# An antibody Fv against an Actinomycetes ketoreductase domain

The starting design was an antibody Fv whose heavy and light chains sat side by side on a ketoreductase (KR) domain-containing protein from Actinomycetes. All structures here were generated by a model, and the effects on binding were computed from them, not measured.

Target: MKHTIVMTGASRGIGNIAAVRMLRDTEDMHLVVTTRNRGDDLVAQLVRDSGNRQVSWVDAELSSLSSIRSAAAEIAHRLDSGLLPR

Starting design: VH: QVQLKESGPDLVQPSQTLSLTCTVSGFSLTRYQVHWVRQPPGKGLEWVGTLYTNGDTDYNSALKSRLSISRDTSKNQVFLKLSSLETEDTAMYYCTRSLLARGQRNAMGYWGQGTSVTVSS VL: DIQMTQTTSSLSASLGDRVTFSCRASQDIVYQLNWYQQKPDGTVKLLIFYADKLQSGVPSRFSGSGSGTDYSLTIANLEQEDFATYFCQQYLNYPRTFGSGTKLEIK

Here is the predicted structure of the unmutated complex.
């Protein structure tokens, strides 16, 4: 059974370590990380360090409510279209 | 319905500045990235640059000193300016939209029909 | 820069055939690979993203596979509309680079 987990704060530090650990320990999830621009580098690093390719990103500026709403709407769209597991 | 359409001059002279416009419909420039890609005659595709949703840009380093990408979000237009033209800038120029909103994977999900530009004296 | 190599410049095939296109990256690109189709009139569309994810509206006879430096596109049961040029493209880093393309021609 697969789930989507959305995670903020995964780009560096303790959050990055946690994201790698979650990806190593769980096969039945897809991790969506929030970041600003250039998220492909972060995804590649998470995949390399964890061995789990079930990772994607969404652009979000966490200091902006309108950006957060737009990111949430995009994630909902991906769930509805089957790009992300429910 | 997502559409992108490139427009601009089809013949320009060396040393002049190329100005192209990508007119978009069916999406907002604040939600999706737009890319410029070109293809010289008989050759492969070359990424020119990317306009991000916040207005930031990334440029191909080989072109960066001569290149400017900008937008007018209220008119649904993205602009490409390439100065100091050389005959090697002759190509089909495409504008493209990212596949998903907010930066997912940088796939070029939707393409304009392209516009042909010849740089010749 | 990451070089993308498509060593075969053209393939000939018949309707109903299965064909496979190859693409090699100069370094591990970690599934950060797309496939595009360019028709003779110059129109381009996305087929596959993230190495093996099928774009909406693309027939299921198209599939992608691979990892590391080696990736493939397969078309089963070729149809008339499939005769086109196919490009791979990496997006691990900048500049975004494309393979030189492989043209699929009717035999």
């Amino acid at each position: 059974m697969k789930h989507t987990i959305v995670m903020t704060g995964a780009s560096r530090g303790i959050g990055n370590i946690a994201a790698v650990r979650m990806l190593r320990d769980t096969e039945d999830m897809h991790l969506v990380v929030t970041t600003r621009n250039r998220g492909d580098d972060l995804v590649a690093q998470l995949v390399r360090d964890s061995g789990n390719r079930q990772v994607s990103w969404v652009d979000a500026e966490l200091s902006s409510l309108s950006s957060i709403r737009s990111a949430a709407a995009e994630i909902a769209h991906r769930l509805d279209s089957g790009l992300l597991p429910r | 319905q997502v559409q992108l359409k490139e427009s601009g001059p089809d013949l320009v002279q060396p040393s002049q500045t190329l100005s192209l416009t990508c007119t978009v419909s069916g999406f907002s420039l604040t939600r999706y990235q737009v890319h410029w890609v070109r293809q010289p005659p008989g050759k492969g595709l070359e990424w020119v640059g990317t306009l991000y949703t916040n207005g930031d840009t990334d440029y191909n380093s080989a072109l960066k000193s001569r290149l400017s990408i900008s937008r007018d979000t209220s008119k649904n237009q993205v602009f490409l300016k390439l100065s100091s033209l050389e005959t090697e800038d002759t190509a089909m120029y495409y504008c493209t939209r990212s596949l998903l909103a907010r930066g997912q994977r940088n796939a070029m999900g939707y393409w304009g029909q392209g516009t042909s530009v010849t740089v010749s004296s | 820069d990451i070089q993308m190599t498509q060593t075969t410049s053209s393939l000939s095939a018949s309707l109903g055939d299965r064909v496979t296109f190859s693409c090699r990256a100069s370094q591990d690109i970690v599934y950060q690979l797309n496939w595009y189709q360019q028709k003779p009139d110059g129109t381009v569309k996305l087929l596959i993203f993230y190495a093996d994810k099928l774009q909406s509206g693309v027939p299921s006879r198209f599939s992608g596979s691979g990892s590391g430096t080696d990736y493939s596109l397969t078309i089963a049961n070729l149809e008339q509309e499939d005769f086109a040029t196919y490009f791979c493209q990496q997006y691990l880093n900048y500049p975004r680079t494309f393979g030189s393309g492989t043209k699929l021609e009717i035999k």

Residues are numbered sequentially along each chain. Binder positions are marked heavy or light, and unmarked residues belong to the target.

The heavy chain's CDR-H3 lay across the strand from Val55 to Asp59 and the helix carrying Ser70, Glu74 and Arg78, while CDR-H2 reached Asp59 and Arg38. The light chain covered the helix from Asp40 to Arg48 and the loop at Arg53. A script chose the swaps, and each mutant was built on and compared with the reference, the best design up to that point.

## Around target Asp59 and Asp40

The mutant bearing heavy R102G and light Q32L was predicted to underperform the reference. Heavy Arg102 had formed a salt bridge and backbone hydrogen bonds with Asp59, plus hydrogen bonds to Ser67 and Ser70. Light Gln32 had hydrogen-bonded to the Asp40 backbone. Neither glycine nor leucine offers a polar side chain, but the mutant could not be placed reliably, and either swap could have been responsible.

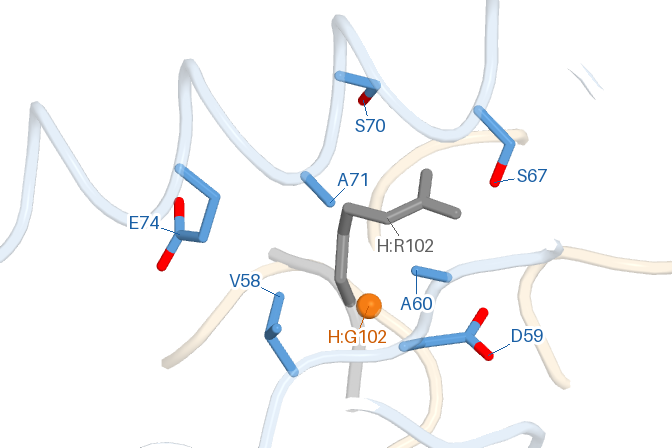
Heavy R102G, laid onto the earlier pose near target Asp59, Ser67, Ser70 and Glu74, with the old side chain gray, the new one orange and target residues blue. Here and below, any dashes link polar atoms that lie close in one sampled model; only those that persist from model to model count as bonds in the text.

In silico, heavy T53Y raised affinity for the target. The CDR-H2 threonine had hydrogen-bonded to Asp59, and tyrosine kept such a bond while resting against the same residue. The ring probably added contact surface without sacrificing the hydroxyl. This mutant became the reference.

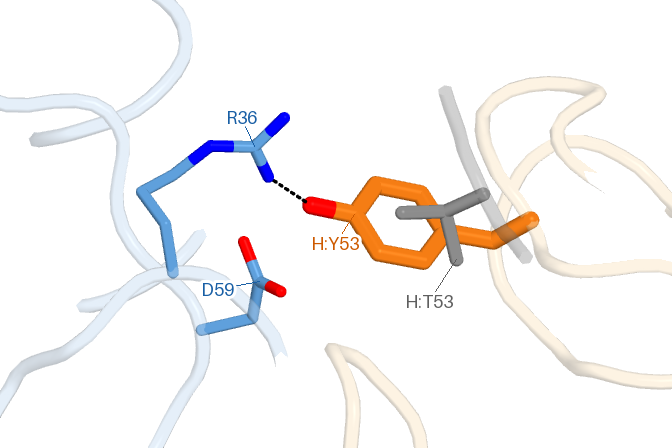
Heavy T53Y beside target Arg36 and Asp59.

Light Q32F, in CDR-L1, greatly diminished predicted binding. The glutamine had lain against Asp40 and bonded to its backbone, whereas the mutant had no dependable pose. A bulky, wholly nonpolar ring may be a poor neighbor for that acidic residue.

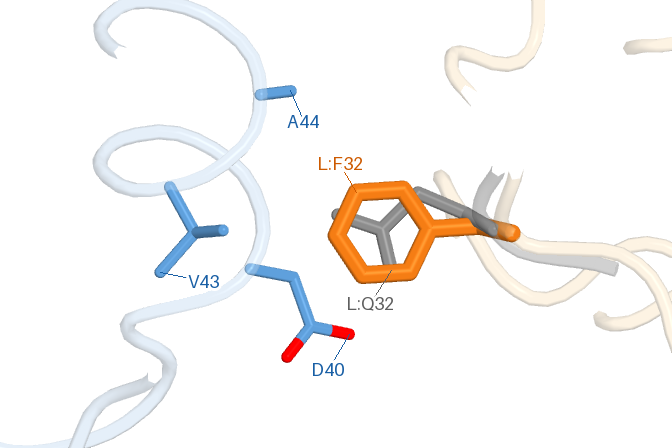
Light Q32F with target Asp40, Val43 and Ala44.

## CDR-H3 and the light-chain loops

The mutant with heavy A101Y, heavy R105L and light Y31F was classed as affinity-neutral in the predictions. Heavy Ala101 had only grazed Glu74 and Arg78, while tyrosine met Ser70 and Glu74 and hydrogen-bonded to the serine. However, heavy Arg102 lost its bonds to the Asp59 backbone and its close fit against Ser70, so gains and losses may have cancelled. Heavy position 105 stayed marginal, and light Phe31 covered Val47 and Arg53 just as tyrosine had.

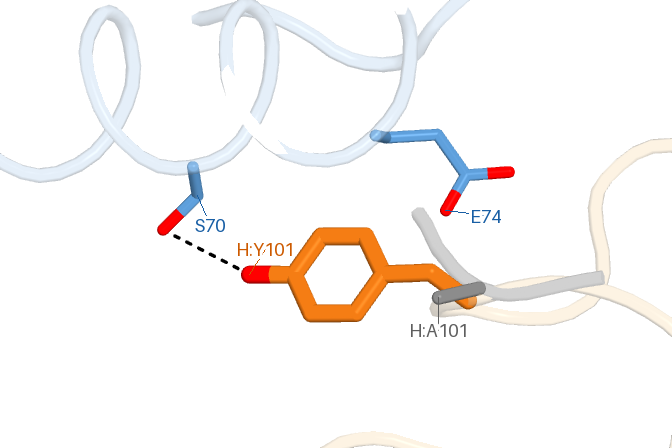
Heavy A101Y with target Ser70 and Glu74.

The binder bearing heavy R102W, heavy G103A and light D52S fell far below the reference in the predictions, and its placement was uncertain. It gave up both the arginine that bonded to Asp59 and Ser67 and the light Asp52 salt bridge to Arg53. It also added a methyl group where heavy Gly103 had brushed Trp57. Losing two charged anchors was a plausible cause, though no swap was isolated.

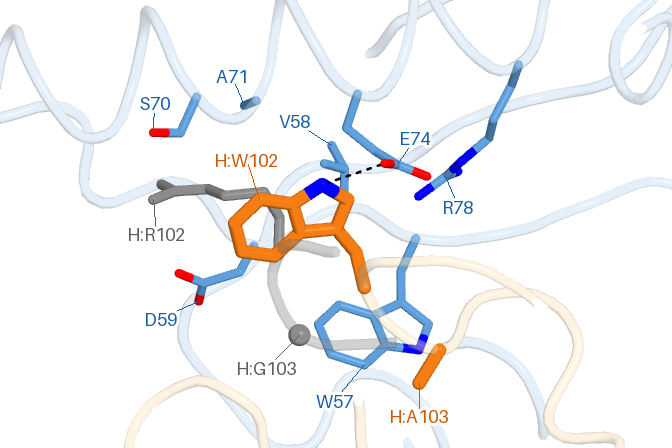
Heavy R102W and G103A near target Trp57, Asp59, Ser70 and Glu74.

In silico, heavy L100I, heavy Q104V and light L92K sharply lowered affinity. Heavy Leu100 had rested on Leu83, heavy Gln104 had lain against Trp57 and Arg78, and light Leu92 had skimmed the Asp40 helix. No trustworthy pose emerged. Two β-branched residues might have strained CDR-H3, but the contacts could not settle the cause.

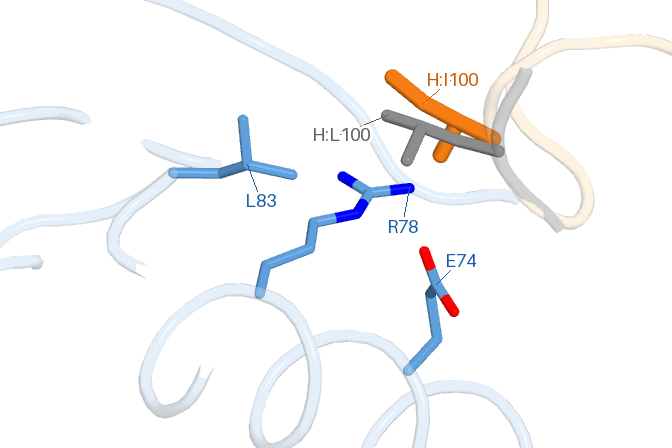
Heavy L100I, laid onto the earlier pose near target Glu74, Arg78 and Leu83.

With light Y50I, L92F and Y94L, predicted binding was much diminished and the pose was left in doubt. Light Tyr50 in CDR-L2 had leaned on Arg53 and made two hydrogen bonds with it, while light Leu92 and Tyr94 had only glancing contacts. An aromatic face suits arginine, so the tyrosine at light 50 may have been the larger loss.

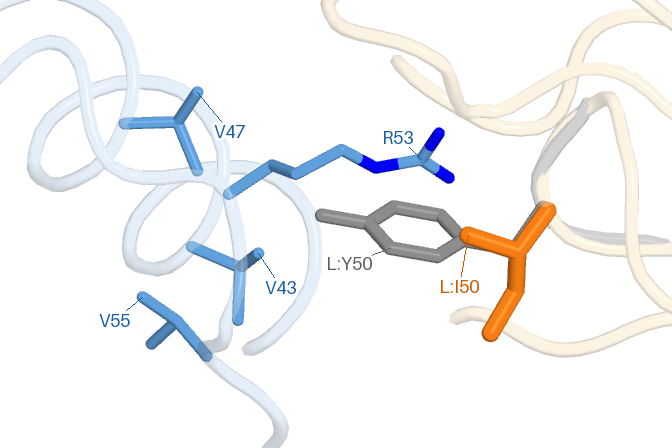
Light Y50I, laid onto the earlier pose near target Val43, Val47, Arg53 and Val55.

Heavy G103S with light Q32F was predicted to be strongly affinity-reducing. The serine replaced a glycine at the edge of Trp57, and the phenylalanine again displaced the glutamine bonded to Asp40. The model found no convincing pose. Since light Q32F had done the same alone, this said little about the serine.

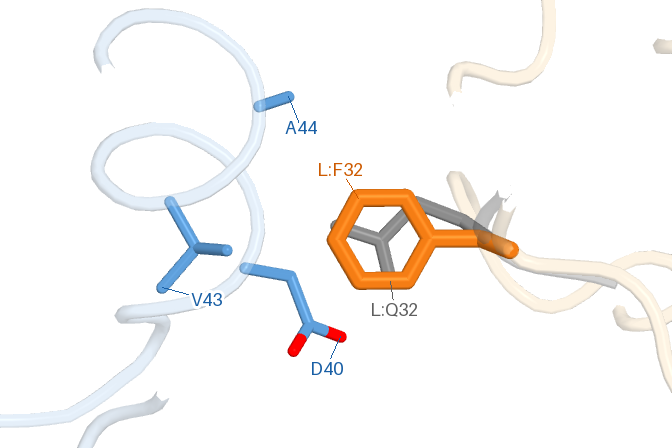
Light Q32F beside target Asp40, Val43 and Ala44.

The mutant bearing heavy A101D, light L92W and light Y94P was predicted to perform far worse than the reference. All three original residues had made only faint contacts, and the new ones could not be located with confidence. An aspartate near Glu74, a large indole against the Asp40 helix and a proline in CDR-L3 were each a possible cause.

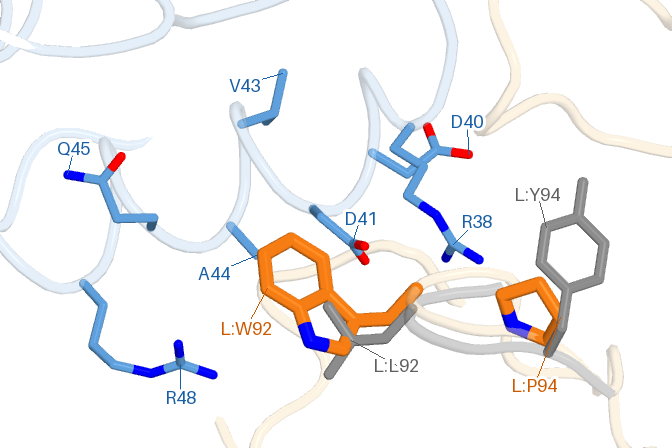
Light L92W and Y94P, laid onto the earlier pose near target Arg38, Asp40, Asp41, Ala44 and Arg48.

## CDR-H2 and the surface around target Trp57

In silico, heavy Y52H lowered affinity. In the reference this tyrosine had no lasting contact with the target, and histidine made none either. Heavy Gln104 did lose its contacts with Trp57 and Arg78, so the effect may have been indirect, through the positioning of CDR-H3.

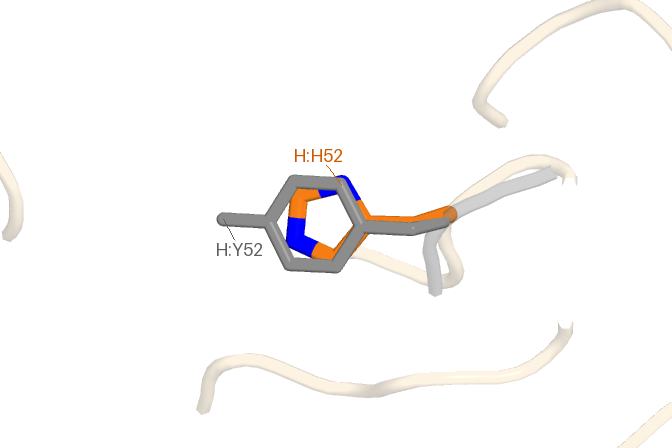
Heavy Y52H, with no target residue close enough to be drawn.

Heavy G103S, heavy R105F and light V30I left predicted binding essentially unaffected. Where glycine had brushed Trp57, serine lay against it and hydrogen-bonded to its backbone and to Arg78. Against that, heavy Gln104 lost Arg78, and light Ile30 kept the valine's contacts with Ala44 and Val47 but not Arg48. Heavy Phe105, like the arginine, hardly reached Asp40. The trade appeared even, and the reference stayed.

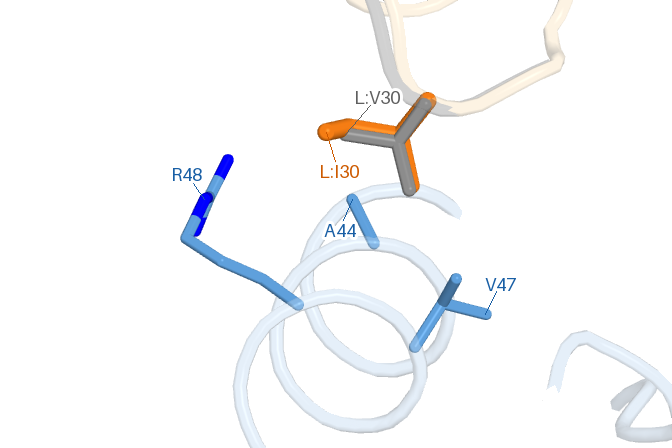
Light V30I with target Ala44, Val47 and Arg48.

The mutant with heavy Q104Y, heavy R105S and light Y94E was classed as strongly affinity-enhancing in the predictions. Heavy Tyr104 lay against Trp57 and Asp59, where glutamine had met Trp57 and Arg78. Heavy Ser105 dropped a marginal contact with Asp40, light Glu94 remained at the fringe of Arg38, and light Arg96 lost its salt bridge to Asp40. An aromatic neighbor for Trp57 or the removal of a poorly engaged arginine may have helped, but the contacts did not explain so large a gain. All three swaps were carried into the new reference.

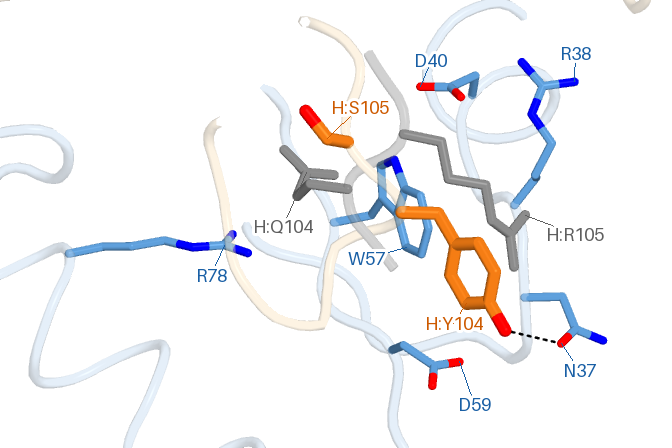
Heavy Q104Y and R105S near target Asp40, Trp57, Asp59 and Arg78.

The binder bearing heavy Y53F, heavy L100Q and light Y91D was predicted to underperform the reference by a wide margin. Heavy Phe53 still touched Asp59 but had no hydroxyl to bond with it, and heavy Gln100 loosened the leucine's contact with Arg78. Light Tyr91 had rested on Asp40 and made a backbone hydrogen bond to Arg38, whereas aspartate put a second negative charge next to Asp40. All three changes could have contributed.

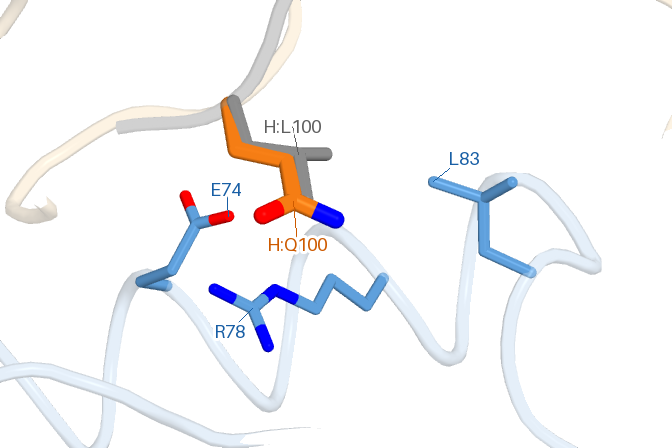
Heavy L100Q with target Glu74, Arg78 and Leu83.

## From the target's Asp40 helix to its central strand

In silico, light E94Y did not appreciably alter affinity. The restored tyrosine settled against Arg38, which glutamate had only skimmed, and the salt bridge from light Arg96 to Asp40 returned. This suggested that the earlier large gain came mainly from one or both CDR-H3 swaps. The reference kept its glutamate.

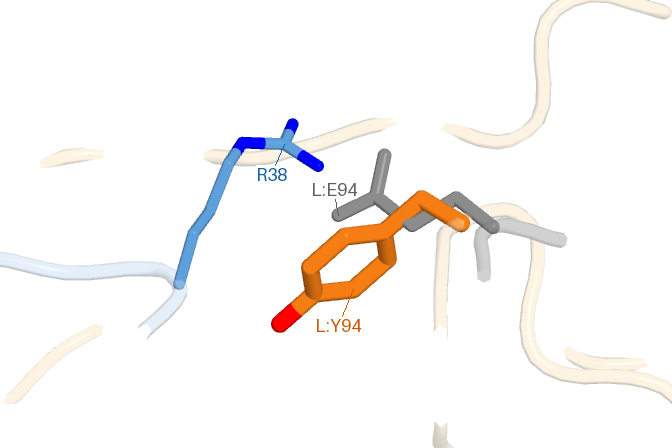
Light E94Y beside target Arg38.

Heavy Y52H together with light Q32H enhanced predicted binding. Light His32 gave up the glutamine's hydrogen bond to the Asp40 backbone but fitted against Asp40, Val43 and Ala44, and light Leu92 closed onto Asp40. Histidine is smaller and more polar than phenylalanine, which may explain why this ring was accommodated. Heavy His52 made no steady contact, where tyrosine had grazed Arg38. That swap had been unfavorable alone in an earlier reference, making light Q32H the likelier source of the gain, though it was not isolated. Both were carried forward.

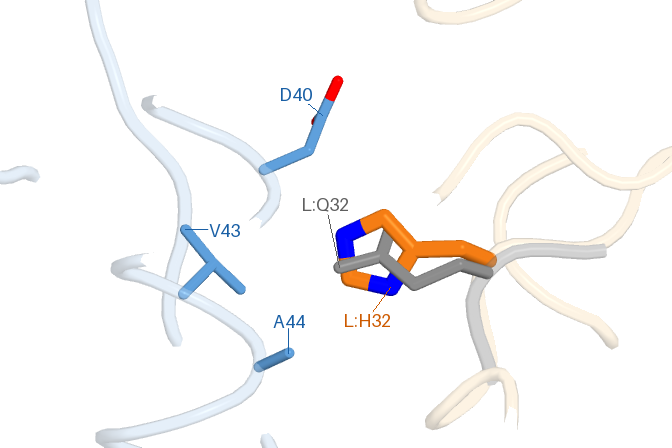
Light Q32H with target Asp40, Val43 and Ala44.

The mutant with heavy L100F, light Y91L and light L92V was predicted to be affinity-reducing. Heavy Phe100 kept Leu83 but lost Arg78. Both light residues had lain against Asp40, but Leu91 of the light chain now scarcely reached it and light Val92 met Ala44 instead. Heavy Ala101 also lost Glu74, and light Tyr50 lost a bond to the Arg53 backbone. New contacts from heavy Asp56 to Arg36 and heavy Tyr104 to Leu83 apparently did not compensate.

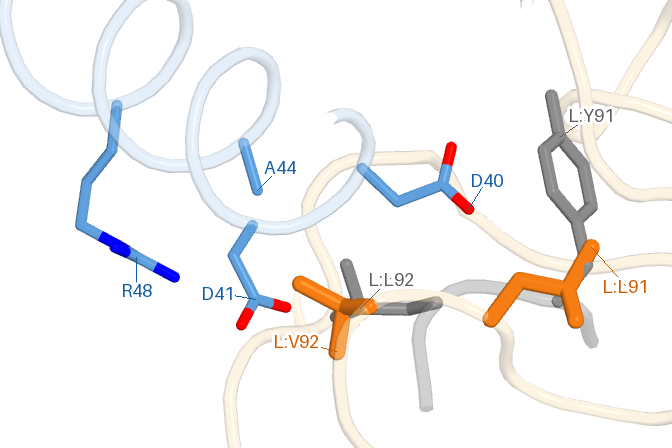
Light L92V and Y91L near target Asp40, Asp41, Ala44 and Arg48.

The binder bearing heavy Y53R and light L92R was predicted to fall short of the reference. Heavy Arg53 traded the tyrosine's contacts for a salt bridge with target Asp59, which heavy Arg102 now bridged too. Light Arg92 left the leucine's contact with Asp40, paired with Asp41, touched Ala44 and made a backbone bond to Arg38, but came close to the like-charged Arg48. Heavy Ala101 lost its hold on Glu74 and Arg78. Repulsion and lost contacts may have outweighed the added salt bridges.

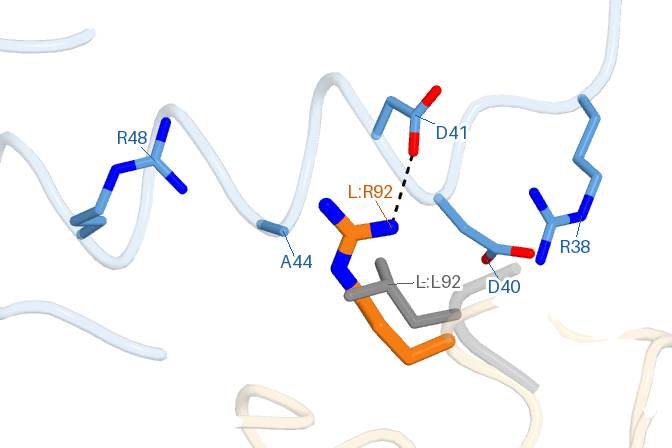
Light L92R among target Arg38, Asp40, Asp41, Ala44 and Arg48.

In silico, heavy Y104E left affinity about the same. By now the tyrosine only brushed Trp57. Glutamate hydrogen-bonded to that residue's side chain and backbone and lay against it and Arg78, while light Glu94 gained a salt bridge to Arg38. The new charge also sat near Asp40, which may have offset those gains. The swap was not kept.

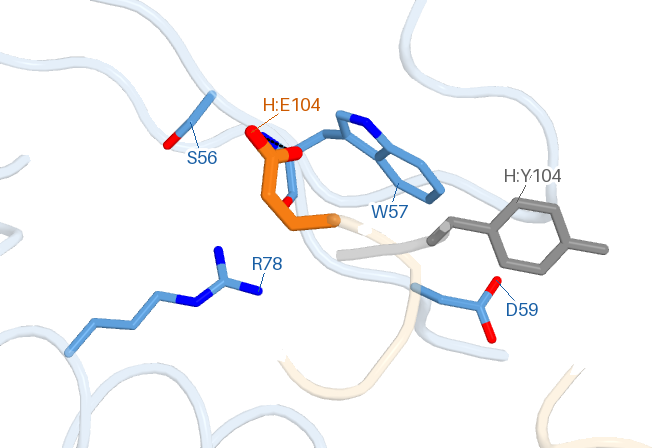
Heavy Y104E with target Ser56, Trp57, Asp59 and Arg78.

## The whole interface

The best design carried heavy Y52H, T53Y, Q104Y and R105S with light Q32H and Y94E. It was predicted to bind far better than the start, with a confidently modelled interface.

Final design: VH: QVQLKESGPDLVQPSQTLSLTCTVSGFSLTRYQVHWVRQPPGKGLEWVGTLHYNGDTDYNSALKSRLSISRDTSKNQVFLKLSSLETEDTAMYYCTRSLLARGYSNAMGYWGQGTSVTVSS VL: DIQMTQTTSSLSASLGDRVTFSCRASQDIVYHLNWYQQKPDGTVKLLIFYADKLQSGVPSRFSGSGSGTDYSLTIANLEQEDFATYFCQQYLNEPRTFGSGTKLEIK

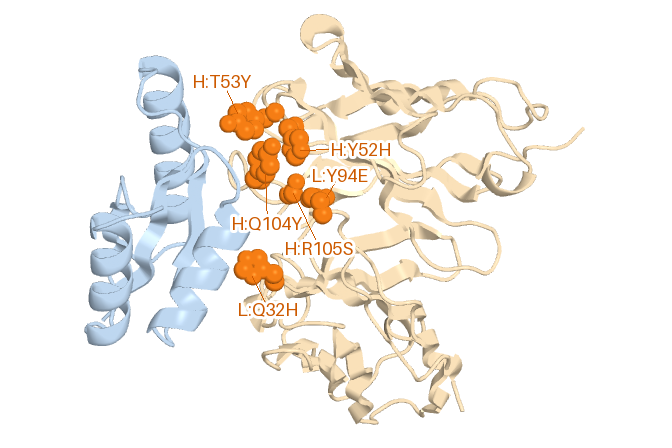
The final complex, with the target pale blue, the binder pale orange and side chains that differ from the start as orange spheres.

On the heavy side, the predictions favor surrounding target Asp59 with hydrogen-bond partners. Tyrosine at heavy 53, offering both ring and hydroxyl, was the only gain traced to a single swap. Heavy Arg102 reached Asp59, Ser67 and Ser70, while heavy Leu100 and Ala101 covered Glu74, Arg78 and Leu83. Heavy 104 accepted tyrosine or glutamate, alongside a small serine at heavy 105.

On the light side, the predictions favor a compact polar ring at light 32, with light Tyr91 and Leu92 against Asp40 and a small hydrophobic residue at light 30 against Ala44 and Val47. Target Arg53 was held by aromatic rings at light 31 and 50 and by the charge of light Asp52. Light 94 tolerated tyrosine or glutamate.

The clearest thing to avoid is phenylalanine at light 32. The predictions also argue against an acid at light 91, bulky or basic residues at light 92, and replacing heavy Leu100, heavy Arg102 or light Tyr50, although those changes were only seen alongside other swaps.